Binder variants against (d)CMP kinase

The target is (d)CMP kinase: MKISISGMPGAGKSTVAKMLAANLGLRHYYMGGIRRTIAAGRGMTLEEFNTLGEKDFSTDKVVDEYQEKLGREEDNFIIEGRTSYFLIPDSFKVFLEVDLREGAGRIFKELHESDARNEGSFASEKEMLASLRRRLASDRKRYMKYYNRDCFDHANFDLVVDTTKLTPEQVVGRILEALRRAHVE

The starting minibinder is: HVELNPDGTLSLEDYMKGVAKIIARARRAGELAKGAKGQRQADDIALEYLNIYQKQPRDAAKLIRHLQ

The predicted pose of the binder on its target:
């Protein structure tokens, strides 16, 4: 059983992925952890590795190759990433949607409760929303350039769950029902 | 000195520092190729240790301490 989880900012991907992994007894892989491990093996901080990646696509390529290797050599896992759905084509592909205004509110609240001002601050949820819209447009353009794919197109996925008015437990329940209907094992 | 998660497992950050030391030792011993091939070998080792950490984080911590 292989599950790939993608989604909008503020949709709760990591929470849902962890809960689903615990329920199904699956390992959980996430792109941030993969990048940290690669950086460490090269003797770099994550910041150094990300800076290198702005000018050198090889940092993304090695992470992509690891995802492909996982899909060939392992079974029984959940992977969280925006490219995982096509890099592991035999995965059950889940996209977590959220009303972008609600997602921006969730992120704004989280940043207000943490010391995130070193990366910039947003005076309002309206500014957060505008920033997210610009980032999504930029990300969509980048993914089209490098992969010739719109990674946000709902048609790419086996299941799309709108999380706007759902709890994490309800989202997990929707995914479990869909897995049962698809006879994924 | 290492930091622990609330559940007693080694933090991912401290685990990765141990992984980096193991790979650096292998490189000094001439066990890794030079250039791009050596980078690929380092990447593969790091990812193998990530898999161990994610599957069995307590055993991963023991392994890192043993190999250092």

Every structure and every shift in binding described here is computed by a model, and none is measured.

The first variant is D43K, on the binder's second helix, where D43 forms a salt bridge with target R42 and rests against target V62. Predicted binding is far weaker, and the model cannot place the binder with confidence. A likely reason is that lysine turns an attraction to R42 into a repulsion.

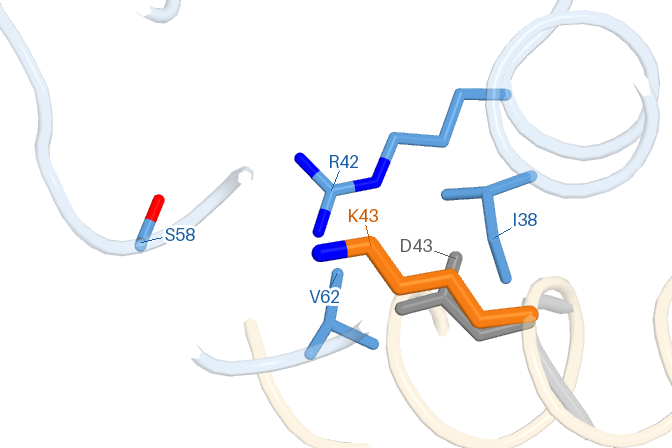
D43K is overlaid on the parent pose near target I38, R42, S58 and V62, with the old side chain gray, the new one orange and target residues blue. The close-ups each come from a single predicted structure, whose polar contacts are dashed; the description keeps to bonds found in a majority of the models.

One turn along that helix, L47T replaces a leucine lying against target I38 and Y66. This variant comes out behind in the prediction, with no reliable bound arrangement. Threonine is shorter and more polar, so it probably covers this hydrophobic patch less well.

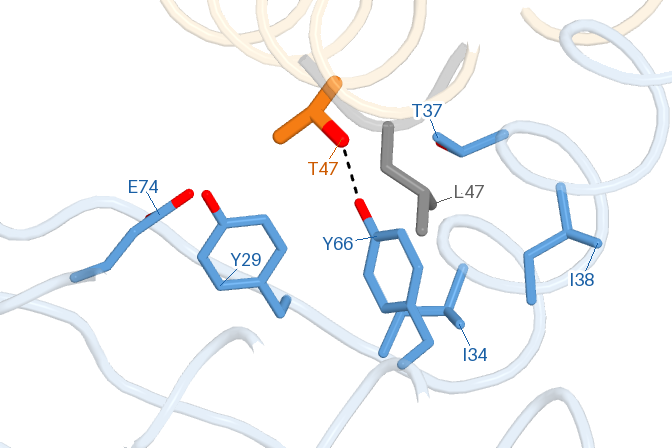
L47T is shown with target residues including I34, T37, I38 and Y66.

Q39E alters a second-helix glutamine that leans on target R42. Predicted binding is much stronger, and the variant becomes the parent sequence. E39 only grazes R42, while binder L12 gains a contact with target G33. Opposite charges attract even without a close salt bridge, which may explain the benefit.

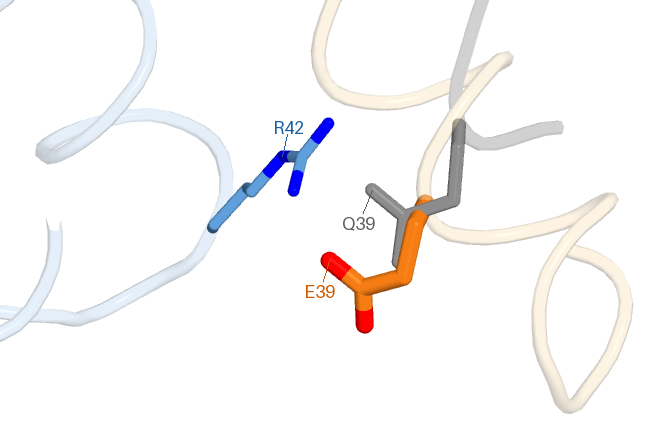
Q39E is shown beside target R42.

L47N changes the binder leucine that meets target I38 and Y66. The result is a far poorer predicted binder, and its placement is uncertain. Together with the threonine variant, this suggests that the position needs a sizeable nonpolar side chain.

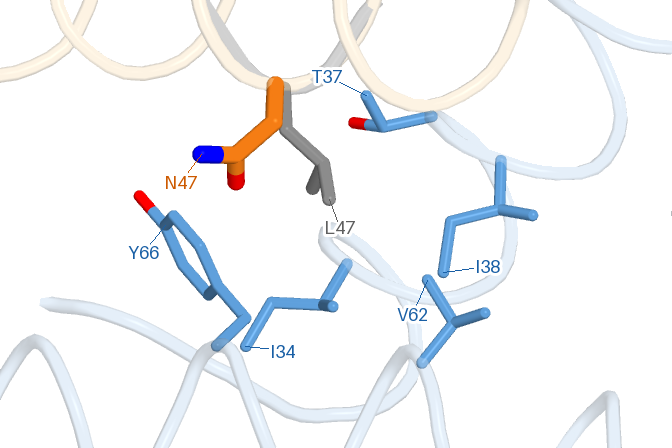
L47N is overlaid on the parent pose near target I34, T37, I38, V62 and Y66.

On the binder's first helix, A26K replaces an alanine that has no consistent contact with the target. The change is predicted to be harmful. The lysine finds no lasting partner either, so the contacts do not explain the result.

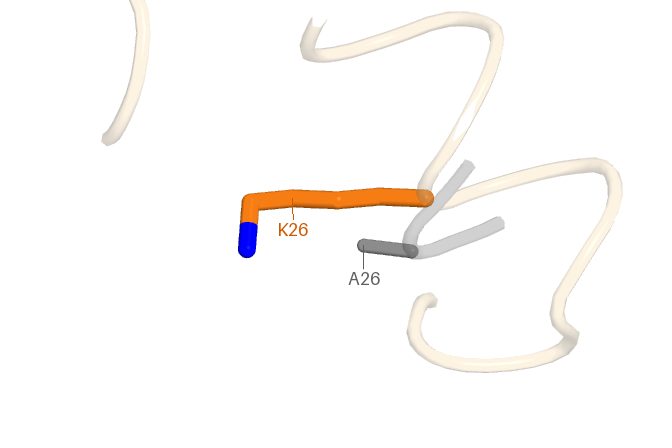
A26K is shown with no target residue close enough to draw.

E39Y puts a tyrosine in place of the binder glutamate at the edge of target R42. It is expected to reduce affinity sharply. The ring lies against target R42 and M44, but binder L12 loses target G33, and binder Q54 loses a hydrogen bond to the backbone of target H28. The added packing apparently cannot make up for the missing negative charge and these lost contacts.

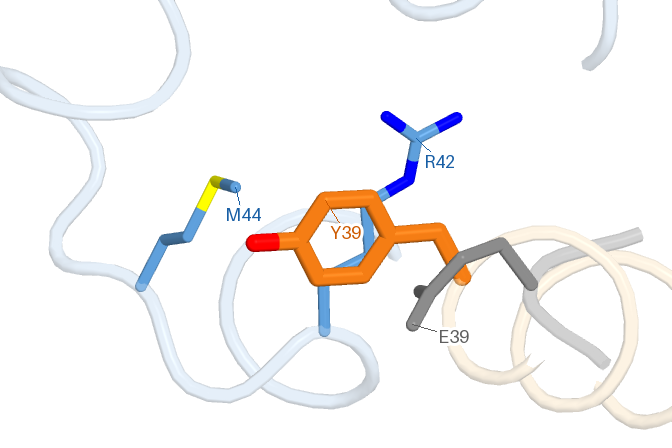
E39Y is shown with target R42 and M44.

L12V shortens a first-helix leucine that touches target Y30 and G33. The variant falls far behind in the prediction. Valine keeps no regular contact with the target, and the bond from binder Q54 to target H28 disappears. Leucine's extra reach probably helps seat this part of the binder.

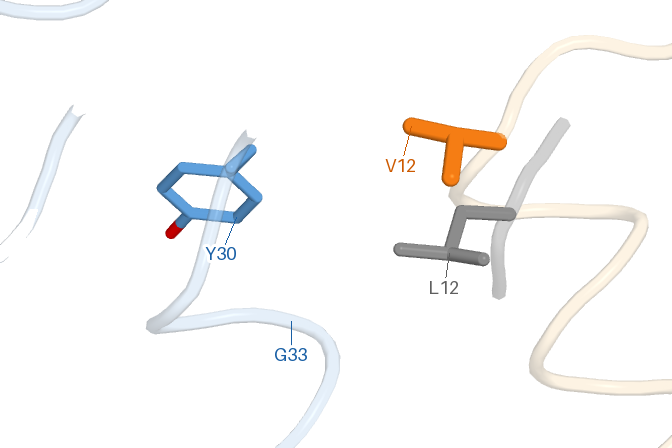
L12V is shown with target Y30 and G33.

In the second helix, N51M replaces an asparagine that hydrogen-bonds to target Y66. Predicted binding is much weaker. Methionine rests against target E74, and binder E48 gains a salt bridge with target K69. Neither seems to compensate for the lost hydrogen bond.

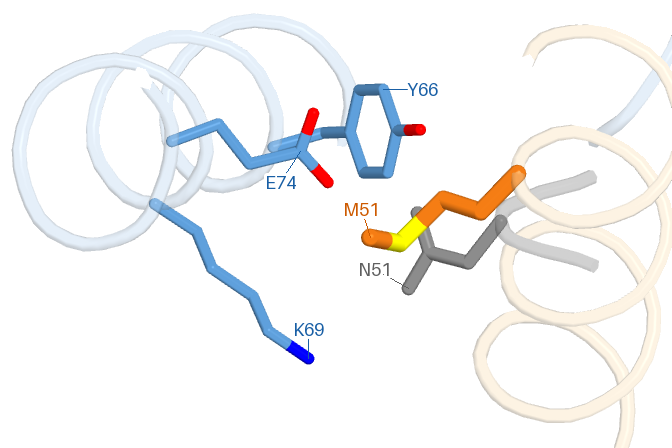
N51M is shown with target Y66, K69 and E74.

Q54S trims the binder glutamine that bonds to the backbone of target H28 and lies against target Y29, both in a strand. The change is predicted to be very harmful, and the model settles on no dependable complex. Serine can form hydrogen bonds, but it is probably too short to reach this strand.

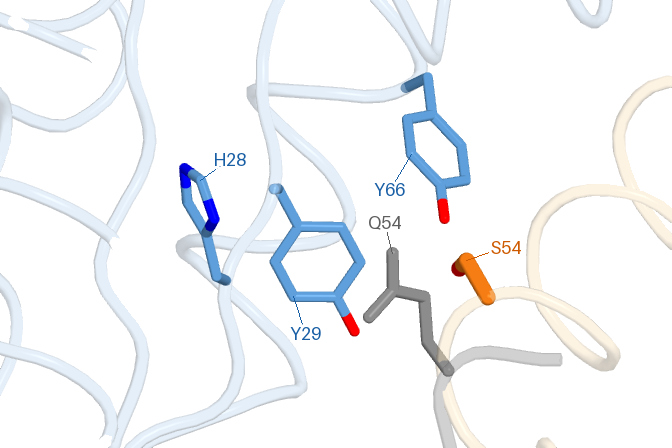
Q54S is overlaid on the parent pose near target H28, Y29 and Y66.

A42K lengthens a second-helix alanine that just brushes target G41. This variant comes out ahead in the prediction, so the parent sequence now carries Q39E and A42K. The lysine makes only light contact with target G41 and R42. Elsewhere, binder E48 pairs with target K69 and binder K55 meets target R27, while binder A20 leaves target A40 and binder R27 loses its hydrogen bond to the target G41 backbone. The lysine's own contacts do not explain the gain, which may come from this wider adjustment.

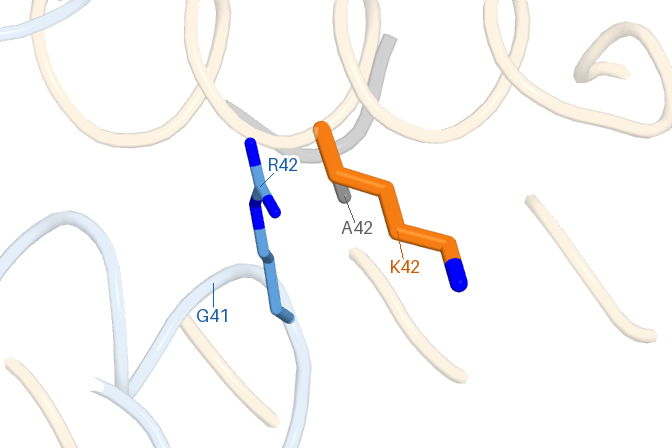
A42K is shown with target G41 and R42.

L50F enlarges a second-helix leucine nestled among target I34, T37 and Y66. Predicted binding is essentially unchanged, and the parent sequence keeps its leucine. Phenylalanine retains those partners and adds target Y29 and G33, but the salt bridge from binder E48 to target K69 is lost. The site seems to have room for a ring without any net gain from it.

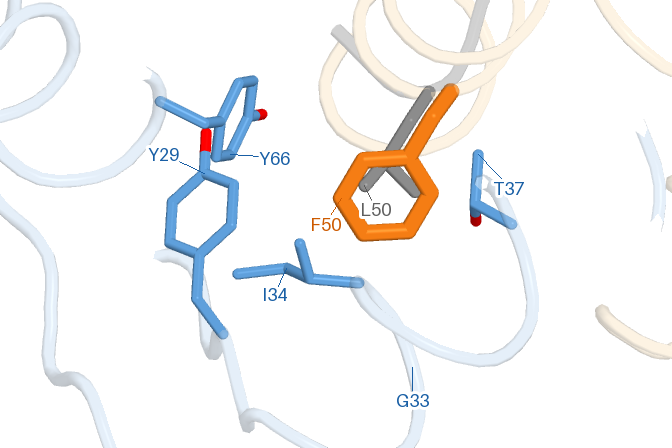
L50F is shown with target Y29, G33, I34, T37 and Y66.

Q54R substitutes arginine for the binder glutamine that engages target Y29 and the H28 backbone. It yields a much poorer predicted binder. Arginine still touches Y29 but makes no backbone bond. Binder D43 gains target I38, whereas binder E48, L50 and K55 lose target K69, Y66 and R27, respectively. Since a shorter and a longer replacement both fare badly, glutamine's length and amide group probably matter together.

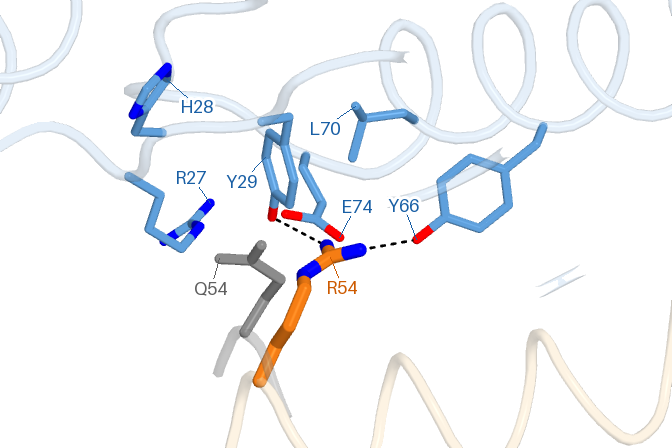
Q54R is shown with target residues including R27, H28, Y29 and Y66.

I23Y changes a first-helix isoleucine that sits against target G41. A large drop in affinity is predicted. Tyrosine still meets G41, but the binder shifts, and its E48 and K55 lose target K69 and R27. Glycine lets a neighboring helix approach closely, and a bulky ring may upset that fit.

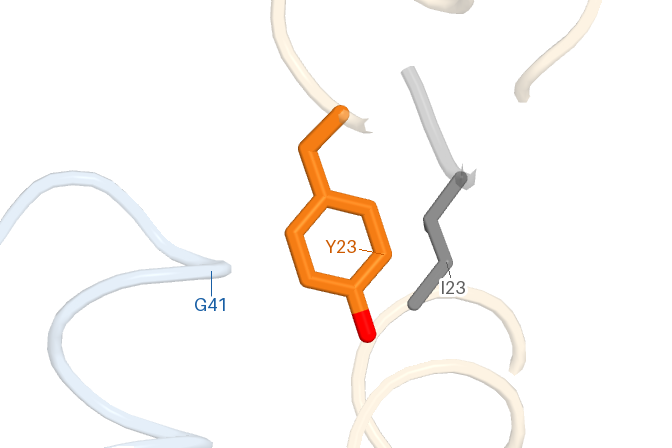
I23Y is shown beside target G41.

E39W swaps the binder glutamate that skims target R42 for tryptophan. Predicted binding is weaker. The ring contacts target R42 and M44, and binder A20 regains target A40, but binder E48 and K55 part from target K69 and R27. As with tyrosine, aromatic surface here appears to be worth less than negative charge.

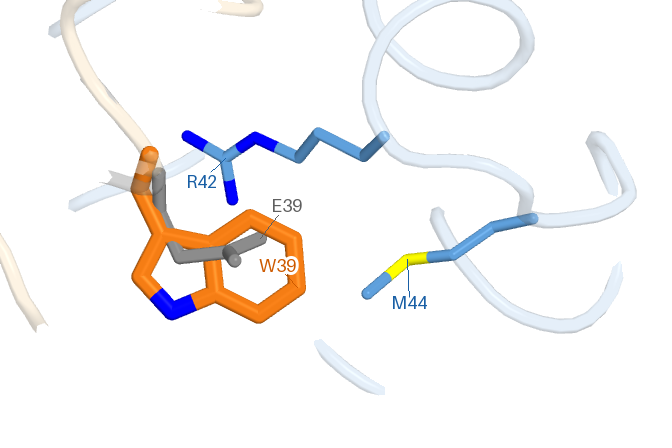
E39W is shown with target R42 and M44.

N51M is now applied to the parent sequence containing A42K, in which binder N51 both hydrogen-bonds to target Y66 and rests against it. The variant comes out behind in the prediction. Methionine touches target Y66, K69 and E74, yet it does not reproduce the hydrogen bond, which is the likely cost in both backgrounds.

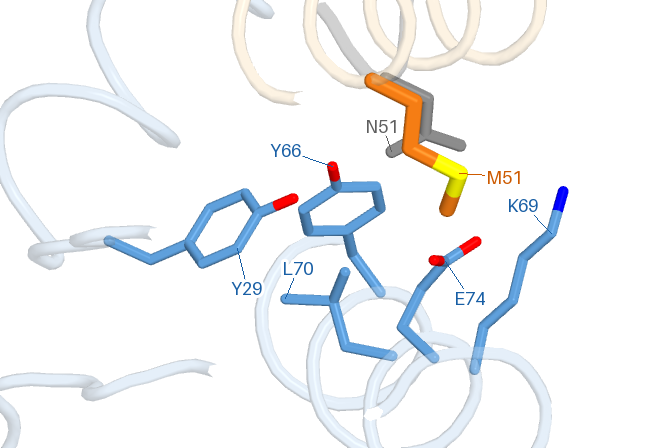
N51M is shown with target Y29, Y66, K69, L70 and E74.

N51Y replaces the same binder asparagine, the partner of target Y66. This change is expected to reduce affinity. Tyrosine lies against target L70 and E74 and hydrogen-bonds to the latter, while binder E48 loses its salt bridge and binder Q54 its backbone bond. A hydrogen bond to a different partner seems to be no substitute for the one to Y66.

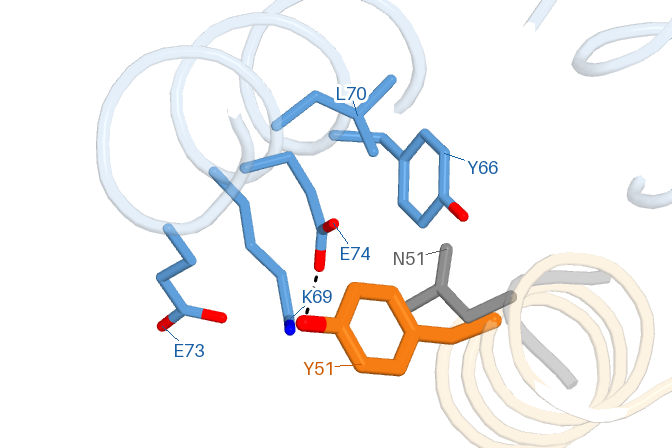
N51Y is shown with target Y66, K69, L70, E73 and E74.

K55R alters a second-helix lysine that touches target R27 and forms a salt bridge with target E74. The change is predicted to be harmless but no help, and it is not kept. Arginine preserves the salt bridge, and binder L47 gains target T37. However, the arginine's positive charge sits close to that of target R27, which may offset any benefit.

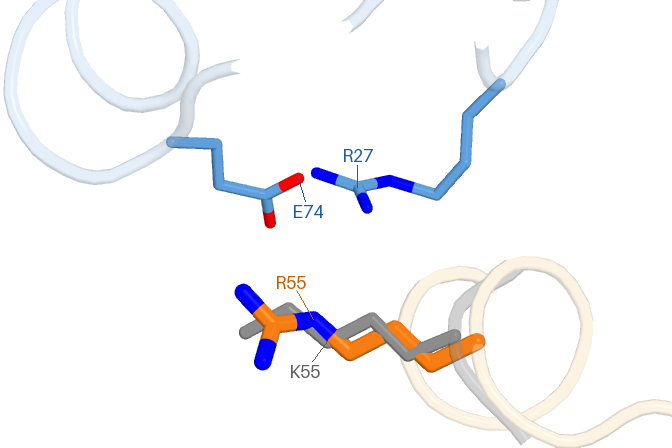
K55R is shown with target R27 and E74.

The best design overall carries Q39E and A42K, and it is a far better predicted binder than the start, with a confidently modelled interface: HVELNPDGTLSLEDYMKGVAKIIARARRAGELAKGAKGERQKDDIALEYLNIYQKQPRDAAKLIRHLQ

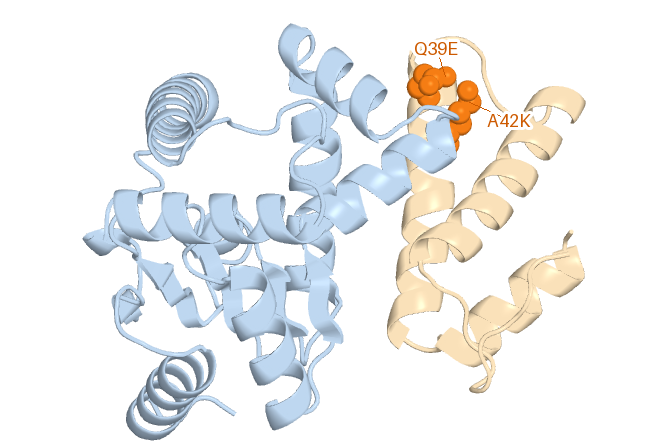
The final complex is shown with the target pale blue, the binder pale orange and the side chains changed by Q39E and A42K as orange spheres.

Against this target, the predictions favor a binder whose second helix carries most of the interface. Binder L47 and L50 supply nonpolar bulk against target I34, T37, I38 and Y66. Position 50 tolerates phenylalanine, while small polar residues are disfavored at 47. On the first helix, the model prefers leucine to valine at 12, against target G33, and isoleucine to tyrosine at 23, against target G41. Binder M16 and A46 also touch target T37, although no variant tests them.

Around that core, the predictions favor acidic residues at binder positions 39 and 43 near target R42, lysine over alanine at binder position 42, asparagine at 51 for target Y66, and glutamine at 54 for the target H28 backbone. Either lysine or arginine at 55 pairs with target E74, and binder R40 and E48 make untested salt bridges with target E65 and K69. The changes to avoid, by these predictions, are a positive charge at binder position 43, aromatic rings at 39, and replacements that give up the hydrogen bonds of N51 or Q54, even when the new side chain touches more of the target.